Designing an antibody against a clostridial acyl carrier protein

The target is an acyl carrier protein from Clostridia, possibly a single domain of it: MKEKILQICKNIDDTIDYSVDGLVDNGLLDSVTLIEIVSGLEDTLKISIPYEEISPENFNSIDAMIKMVTRYV

The starting binder is an antibody Fv with a heavy chain (HC) and a light chain (LC): VH: EVQLVESGGGLVQPGGSLRLSCAASGLTSSKYASRWVRQAPGKGLEWVSLIYRKDTTYYADSVKGRFIISRHNSKNILYLQMNSLRAEDTAVYFCARLIPGKNLDVWGQGTAVTVSA VL: DIQLTQSPSFLSASVGDRVTITCRASQGVYFFLAWYQQKPGRAPKLLIYAVSNLDSGVPSRFSGSGSGTVFTLTISSLQPEDFATYYCQQDASYEGTFGQGTKLEIK

Modelled complex:
């Protein structure tokens, strides 16, 4: 799961260091990149992510993304 | 400490052209202006154009096909080429810096463009 | 295109009052909502980003809240220097649209 999510993120923008915390809070993910990542997660994992899950706490790290998506797979 | 300075505004007749420039100072990295926003006299703020990663550009419908956003190879100067100007393009034009996650945190003071016969 | 509608368009209040300005989006903007202050003849100044985060140097009397399509800017104790026009802006799309503005007059 971790490697799959990381590859989805890198396919959108490979210049970002996804190993850090605070991807949203520290301004590493802009809104467009984040929304593209959501679409990539949904398409690749064949899931639907509820609107309310799109939040800083769910996207501030790869581990946070893993926790969020595993609720829907 | 980061300052943005617009230039190139002025008085022009309908159908004319102007090129606006936005220079950044106080930074040597990729933190530079990427957006143009305008404000007609007595009116609110209106987004005009932006340049994004991989030099992808976007425009408001009101200026699409007439305005061209670009940036210098050094990435310290943002441009707006305005062609086929109309009276409704009369405004103060601001350049602004986008910090991902913080929106437009630095704005220039604006350059006035007047389109009048 | 995401439309932002602010209410009220004009607001008159006294020093020390609590003031609330509302921004309604035509569709969800997640947490990509910012507030700006603009004084006459000056460039806009970022106050709040990501709904509720104060930009550096912004007084703590300013606060933001909301989610989905409805967001608020609150000034807890109005000061004379808060006379300005306030704009919300969404950043959930490339368009980055602004609300029409709320002019705040101090009595």

Numbering runs sequentially along each chain, and residues without an HC or LC label belong to the target. The site includes an acidic loop containing Asp25 and Asp30, a helix from Ser31 to Ile35, and a largely nonpolar stretch from Tyr51 to Pro56. All structures are modelled, and every effect described comes from a computed assessment of the interface, not an experiment.

The starting design is the current lead as we begin. What happens with LC Tyr30Ala + LC Phe32Tyr + LC Tyr94Phe?

Prediction: The variant underperforms by a wide margin in silico. In the lead, LC Tyr30 of CDR-L1 lies against Ile35, Tyr51 and Ile54, LC Phe32 against Ser31, Leu34 and Ile35, and LC Tyr94 of CDR-L3 against Val32. The variant cannot be placed reliably, and no single swap can be blamed.

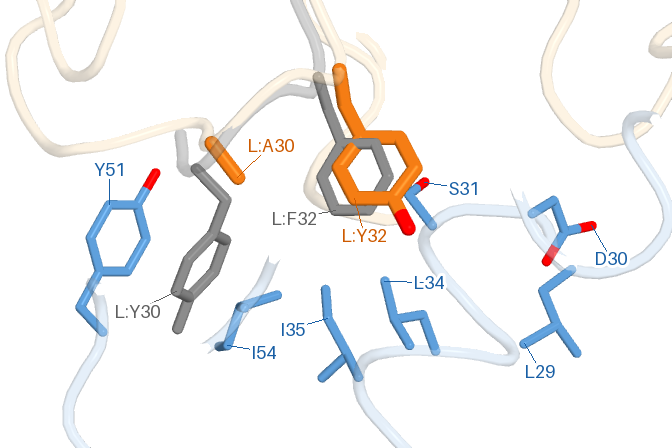
LC Phe32Tyr and LC Tyr30Ala near Ser31, Leu34, Ile35, Tyr51 and Ile54, with old side chains gray, new ones orange and target residues blue. In every panel, a dashed line is a polar contact in that particular model; the text counts only contacts that most of the models share.

How does LC Tyr30Ile fare alone?

Prediction: It also underperforms severely. The tyrosine provides packing and a backbone hydrogen bond to Tyr51, while isoleucine yields no trustworthy binding arrangement. Being hydrophobic is apparently not enough here.

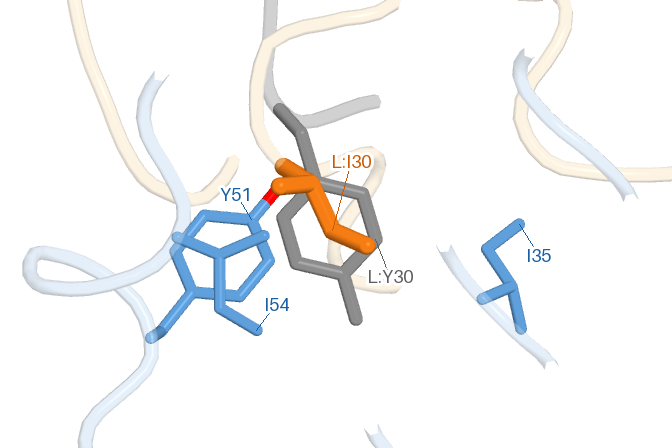
LC Tyr30Ile beside Ile35, Tyr51 and Ile54.

What does HC Tyr52Arg do in CDR-H2?

Prediction: It outperforms the starting design and becomes the current lead. Tyrosine hydrogen-bonds to Asp30 and Thr33 and rests against Val32. Arginine keeps the Thr33 and Val32 contacts and forms a salt bridge with Asp30. That charge pairing probably outweighs the loss of a backbone hydrogen bond from LC Val29 to Tyr51.

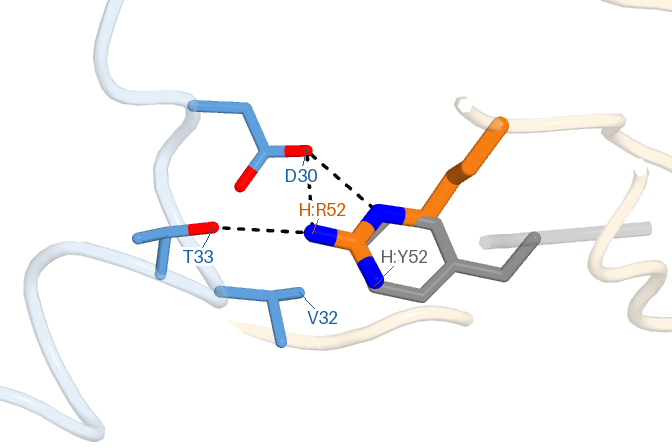
HC Tyr52Arg with Asp30, Val32 and Thr33.

Back in CDR-L1, what follows from LC Phe31Leu?

Prediction: In silico, leucine underperforms. The phenylalanine ring spans Val24, Leu34, Ile54, Ser55 and Pro56, whereas leucine reaches only Ile54. The smaller side chain seems to leave much of this patch uncovered.

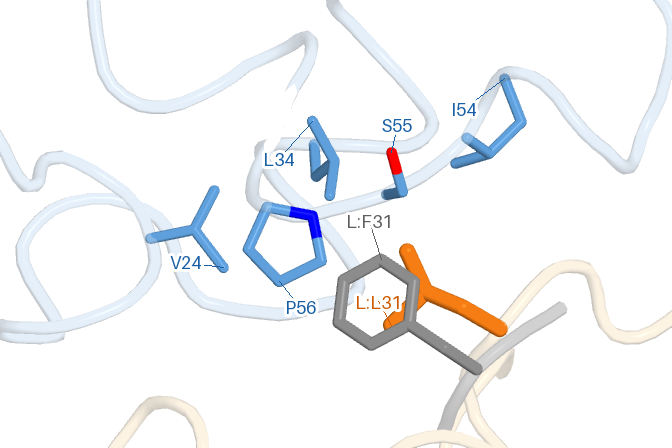
LC Phe31Leu among Val24, Leu34, Ile54, Ser55 and Pro56.

What is the effect of LC Tyr94Arg?

Prediction: It runs about level with the current lead and is not kept. Tyrosine leans on Val32, while arginine only grazes Val32 and Glu36, and the LC Val29 bond to Tyr51 returns. A nearby acid evidently does not guarantee a salt bridge.

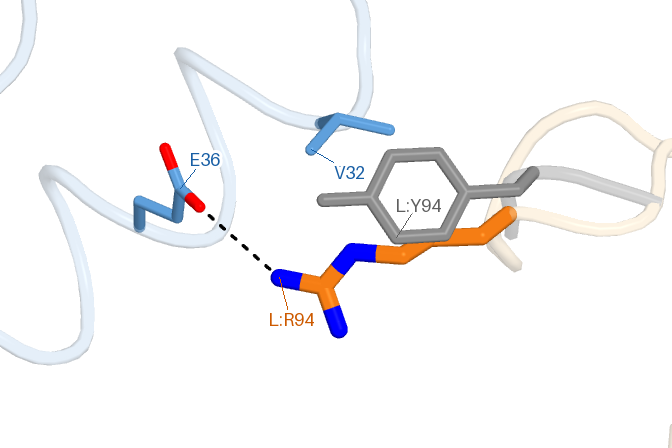
LC Tyr94Arg near Val32 and Glu36.

Where does LC Tyr30Asn + LC Phe31Ile + LC Tyr94Ala land?

Prediction: This combination badly underperforms. It removes rings that cover Val32, Ile35 and the Tyr51 to Pro56 stretch, and no dependable complex emerges. That fits the earlier single swaps at LC positions 30 and 31, though the shares cannot be separated.

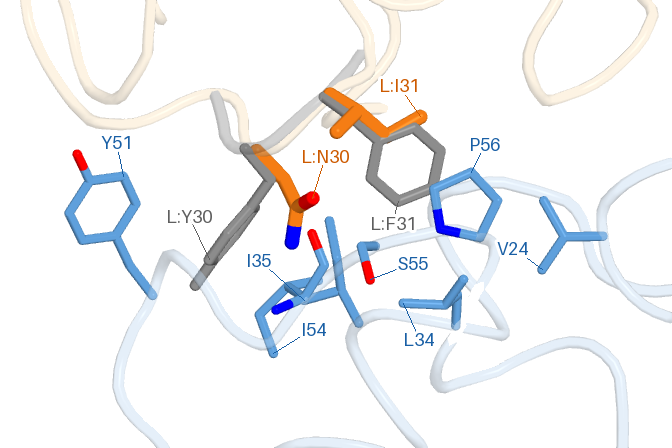
LC Phe31Ile and LC Tyr30Asn, overlaid on the earlier design's pose, near Leu34, Ile35, Tyr51, Ile54 and Pro56.

What comes of HC Arg53Ser in CDR-H2?

Prediction: Little changes in silico, and arginine stays. In the current lead it forms salt bridges with Asp13 and Asp30 and a hydrogen bond to Thr33, while serine makes no lasting contact. Neighbouring HC Lys54 now pairs with Asp13 and the LC Val29 bond to Tyr51 reappears, which may compensate.

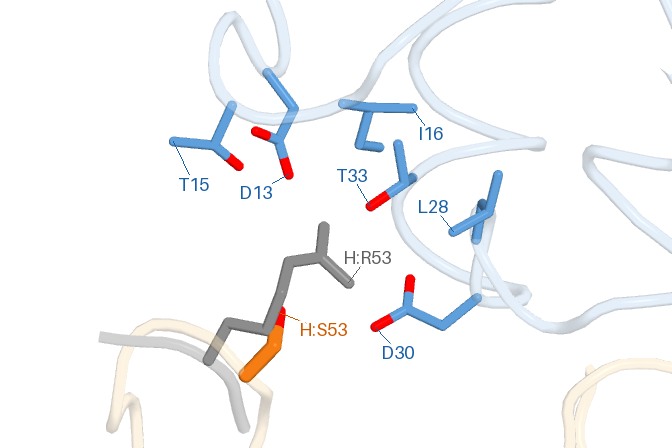
HC Arg53Ser with Asp13, Asp30 and Thr33.

How does the design respond to LC Ser93Pro in CDR-L3?

Prediction: The proline variant underperforms. Serine hardly reaches Val32, whereas proline nestles against Val32 and Ile35, so the contacts do not explain the result. Proline's rigid backbone may suit this loop poorly.

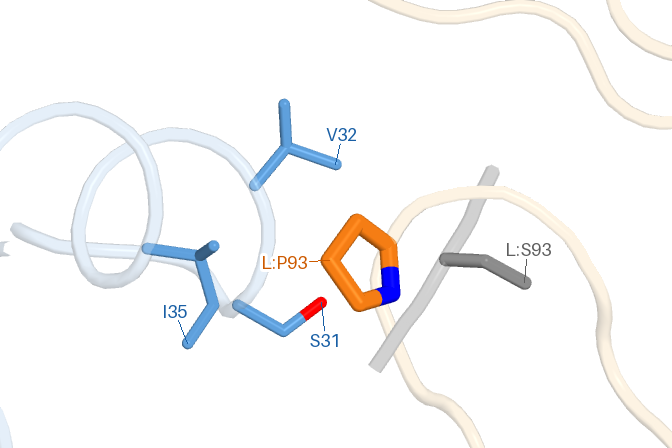
LC Ser93Pro beside Ser31, Val32 and Ile35.

What about LC Tyr30His?

Prediction: Histidine underperforms the current lead. It still touches Tyr51 and Ile54 and makes a backbone hydrogen bond to Tyr51, but loses Ile35. HC Arg53 also loses its salt bridge with Asp13. The smaller, more polar ring probably covers this surface less well.

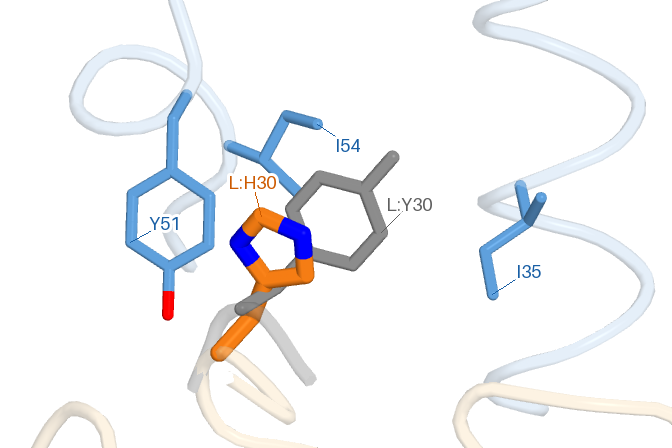
LC Tyr30His with Ile35, Tyr51 and Ile54.

And LC Tyr30Arg?

Prediction: This swap underperforms too. Of the tyrosine's partners only Ile54 remains, and the bridge from HC Arg53 to Asp13 again disappears. A flexible, charged side chain seems a poor substitute for a broad ring on nonpolar ground.

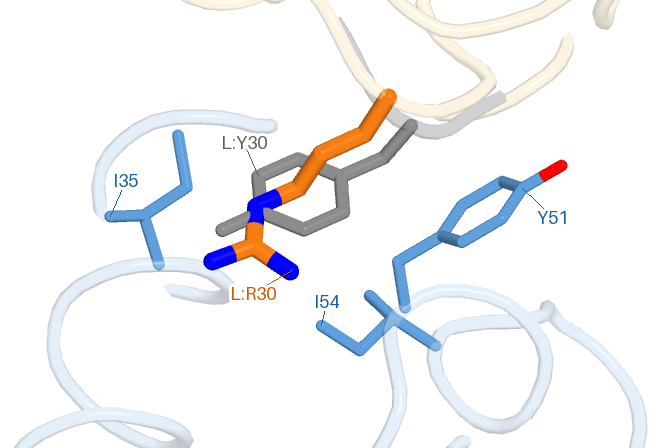
LC Tyr30Arg with Ile35, Tyr51 and Ile54.

How does LC Tyr30Ile do now that HC Arg52 is present?

Prediction: Once more it underperforms heavily. This time the complex can be modelled: isoleucine meets Ile54 but neither Ile35 nor Tyr51. LC Phe32 also slips off Ile35, while HC Arg53 gains packing against Asp13. Isoleucine's compact, branched shape may disturb its neighbour, which could explain why it fares worse than arginine.

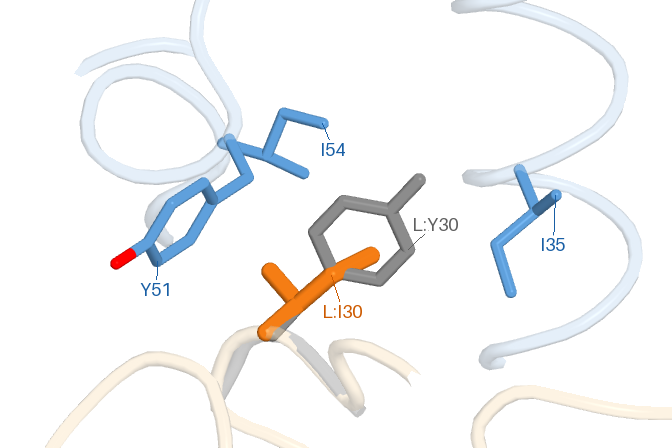
LC Tyr30Ile near Ile35, Tyr51 and Ile54.

In CDR-H3, what does HC Pro100Gly bring?

Prediction: Glycine outperforms proline in silico and is carried into the current lead. Proline sits against Gly27 and Asp30, while glycine merely brushes Val24, Asp25 and Gly27. However, HC Gly101 gains a backbone-to-backbone hydrogen bond with Val24, and HC Arg53 gains a hydrogen bond to Thr15. The added flexibility may let CDR-H3 settle against the target's loop.

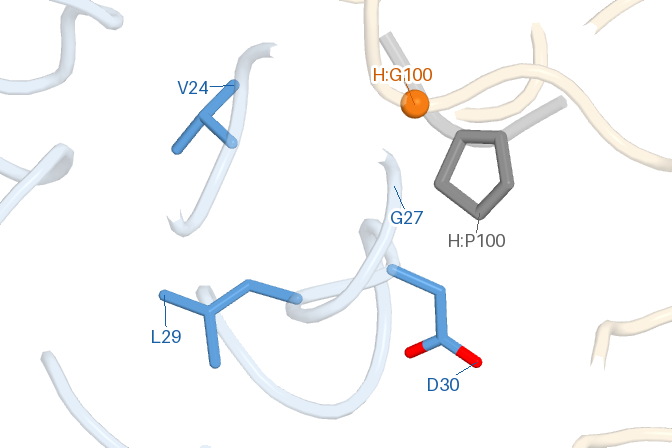
HC Pro100Gly with Val24, Gly27, Leu29 and Asp30.

What happens with HC Tyr32Phe in CDR-H1?

Prediction: The variant roughly matches the current lead, which stands. Tyrosine only skims Asn26 and Gly27, and phenylalanine has no consistent contact. The hydroxyl appears to contribute little at this edge of the site.

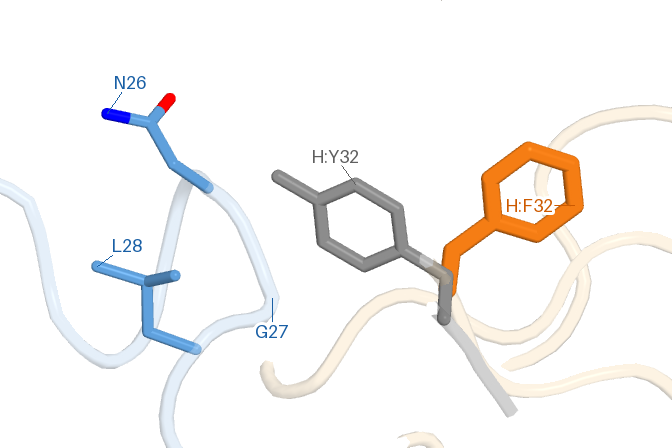
HC Tyr32Phe near Asn26, Gly27 and Leu28.

What does LC Phe32Val do in CDR-L1?

Prediction: Valine underperforms. It touches Ile35 but lacks the ring's contacts with Ser31 and Leu34, and the binder shifts. The heavy chain picks up contacts with Val24, Leu28 and Leu29, but HC Gly101 and LC Phe31 lose Val24, and LC Tyr30 loses Ile54. The phenylalanine probably helps seat the neighbouring rings.

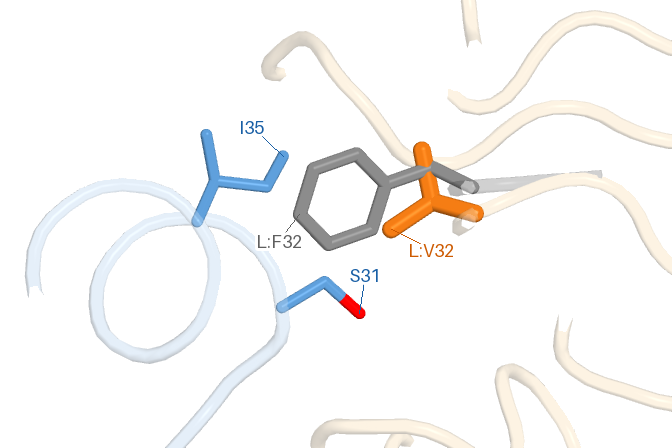
LC Phe32Val near Ser31 and Ile35, with the old binder overlaid on the new pose.

How does HC Thr56Ser + LC Asn53Arg + LC Ala92Leu fare?

Prediction: Together they outperform in silico, and all three enter the current lead. In CDR-L2, LC Asn53 has no stable partner, whereas arginine forms a salt bridge with Asp25 and lies against Pro56. Framework residue LC Tyr49 also gains a hydrogen bond to Asp25. In CDR-L3, LC Ala92 lightly touches Ser31 and Ile35, while leucine makes a backbone hydrogen bond to Ser31. HC position 56 in CDR-H2 has no regular contact either way.

Backbone bonds from HC Gly101 to Val24 and from LC Gly68 to Tyr51 are lost. The new charge pair is a plausible contributor, but none of these swaps is tested alone.

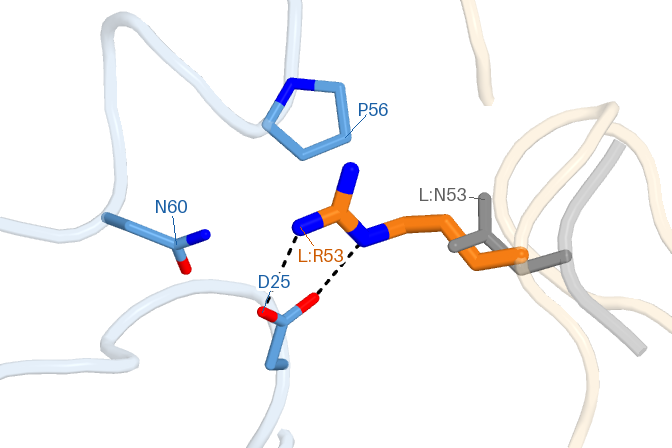
LC Asn53Arg with Asp25, Pro56 and Asn60.

What is the result of LC Phe31Tyr?

Prediction: It performs about as well as the current lead and is not adopted. Tyrosine covers the same patch of Val24, Leu34, Ile54, Ser55 and Pro56. Elsewhere, the two backbone bonds just lost return and HC Lys54 pairs with Asp13, while HC Leu104 leaves Asn26 and LC Tyr49 loses its bond to Asp25. Given the leucine result, the ring seems to be what matters.

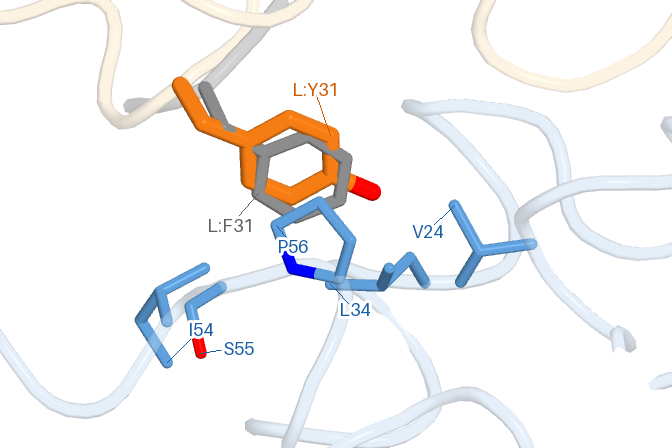
LC Phe31Tyr among Val24, Leu34, Ile54, Ser55 and Pro56.

The best design across these rounds carries HC Tyr52Arg + HC Thr56Ser + HC Pro100Gly + LC Asn53Arg + LC Ala92Leu. It far outperforms the start in silico, and its interface is predicted with confidence: VH: EVQLVESGGGLVQPGGSLRLSCAASGLTSSKYASRWVRQAPGKGLEWVSLIRRKDSTYYADSVKGRFIISRHNSKNILYLQMNSLRAEDTAVYFCARLIGGKNLDVWGQGTAVTVSA VL: DIQLTQSPSFLSASVGDRVTITCRASQGVYFFLAWYQQKPGRAPKLLIYAVSRLDSGVPSRFSGSGSGTVFTLTISSLQPEDFATYYCQQDLSYEGTFGQGTKLEIK

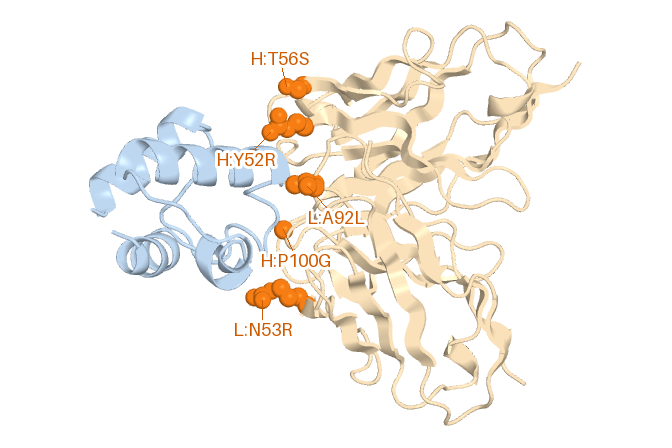
The whole final complex, with the target pale blue, the binder pale orange and side chains that differ from the start as orange spheres.

What does this target want from a binder? The predictions favor aromatic rings in CDR-L1 over the nonpolar surface of Leu34, Ile35, Tyr51, Ile54 and Pro56: tyrosine at LC 30, phenylalanine or tyrosine at LC 31, and phenylalanine at LC 32. They also favor positive charge that pairs directly with the acidic loop, with HC Arg52 on Asp30 and, less certainly, LC Arg53 on Asp25. Glycine is preferred to proline at HC 100, and the backbone of LC 91 and LC 92 supplies hydrogen bonds to Ser31.

HC 32, HC 53 and LC 94 tolerate the single swaps tried. The predictions argue against proline at LC 93 and, most consistently, against trading the CDR-L1 rings for smaller, aliphatic or charged side chains.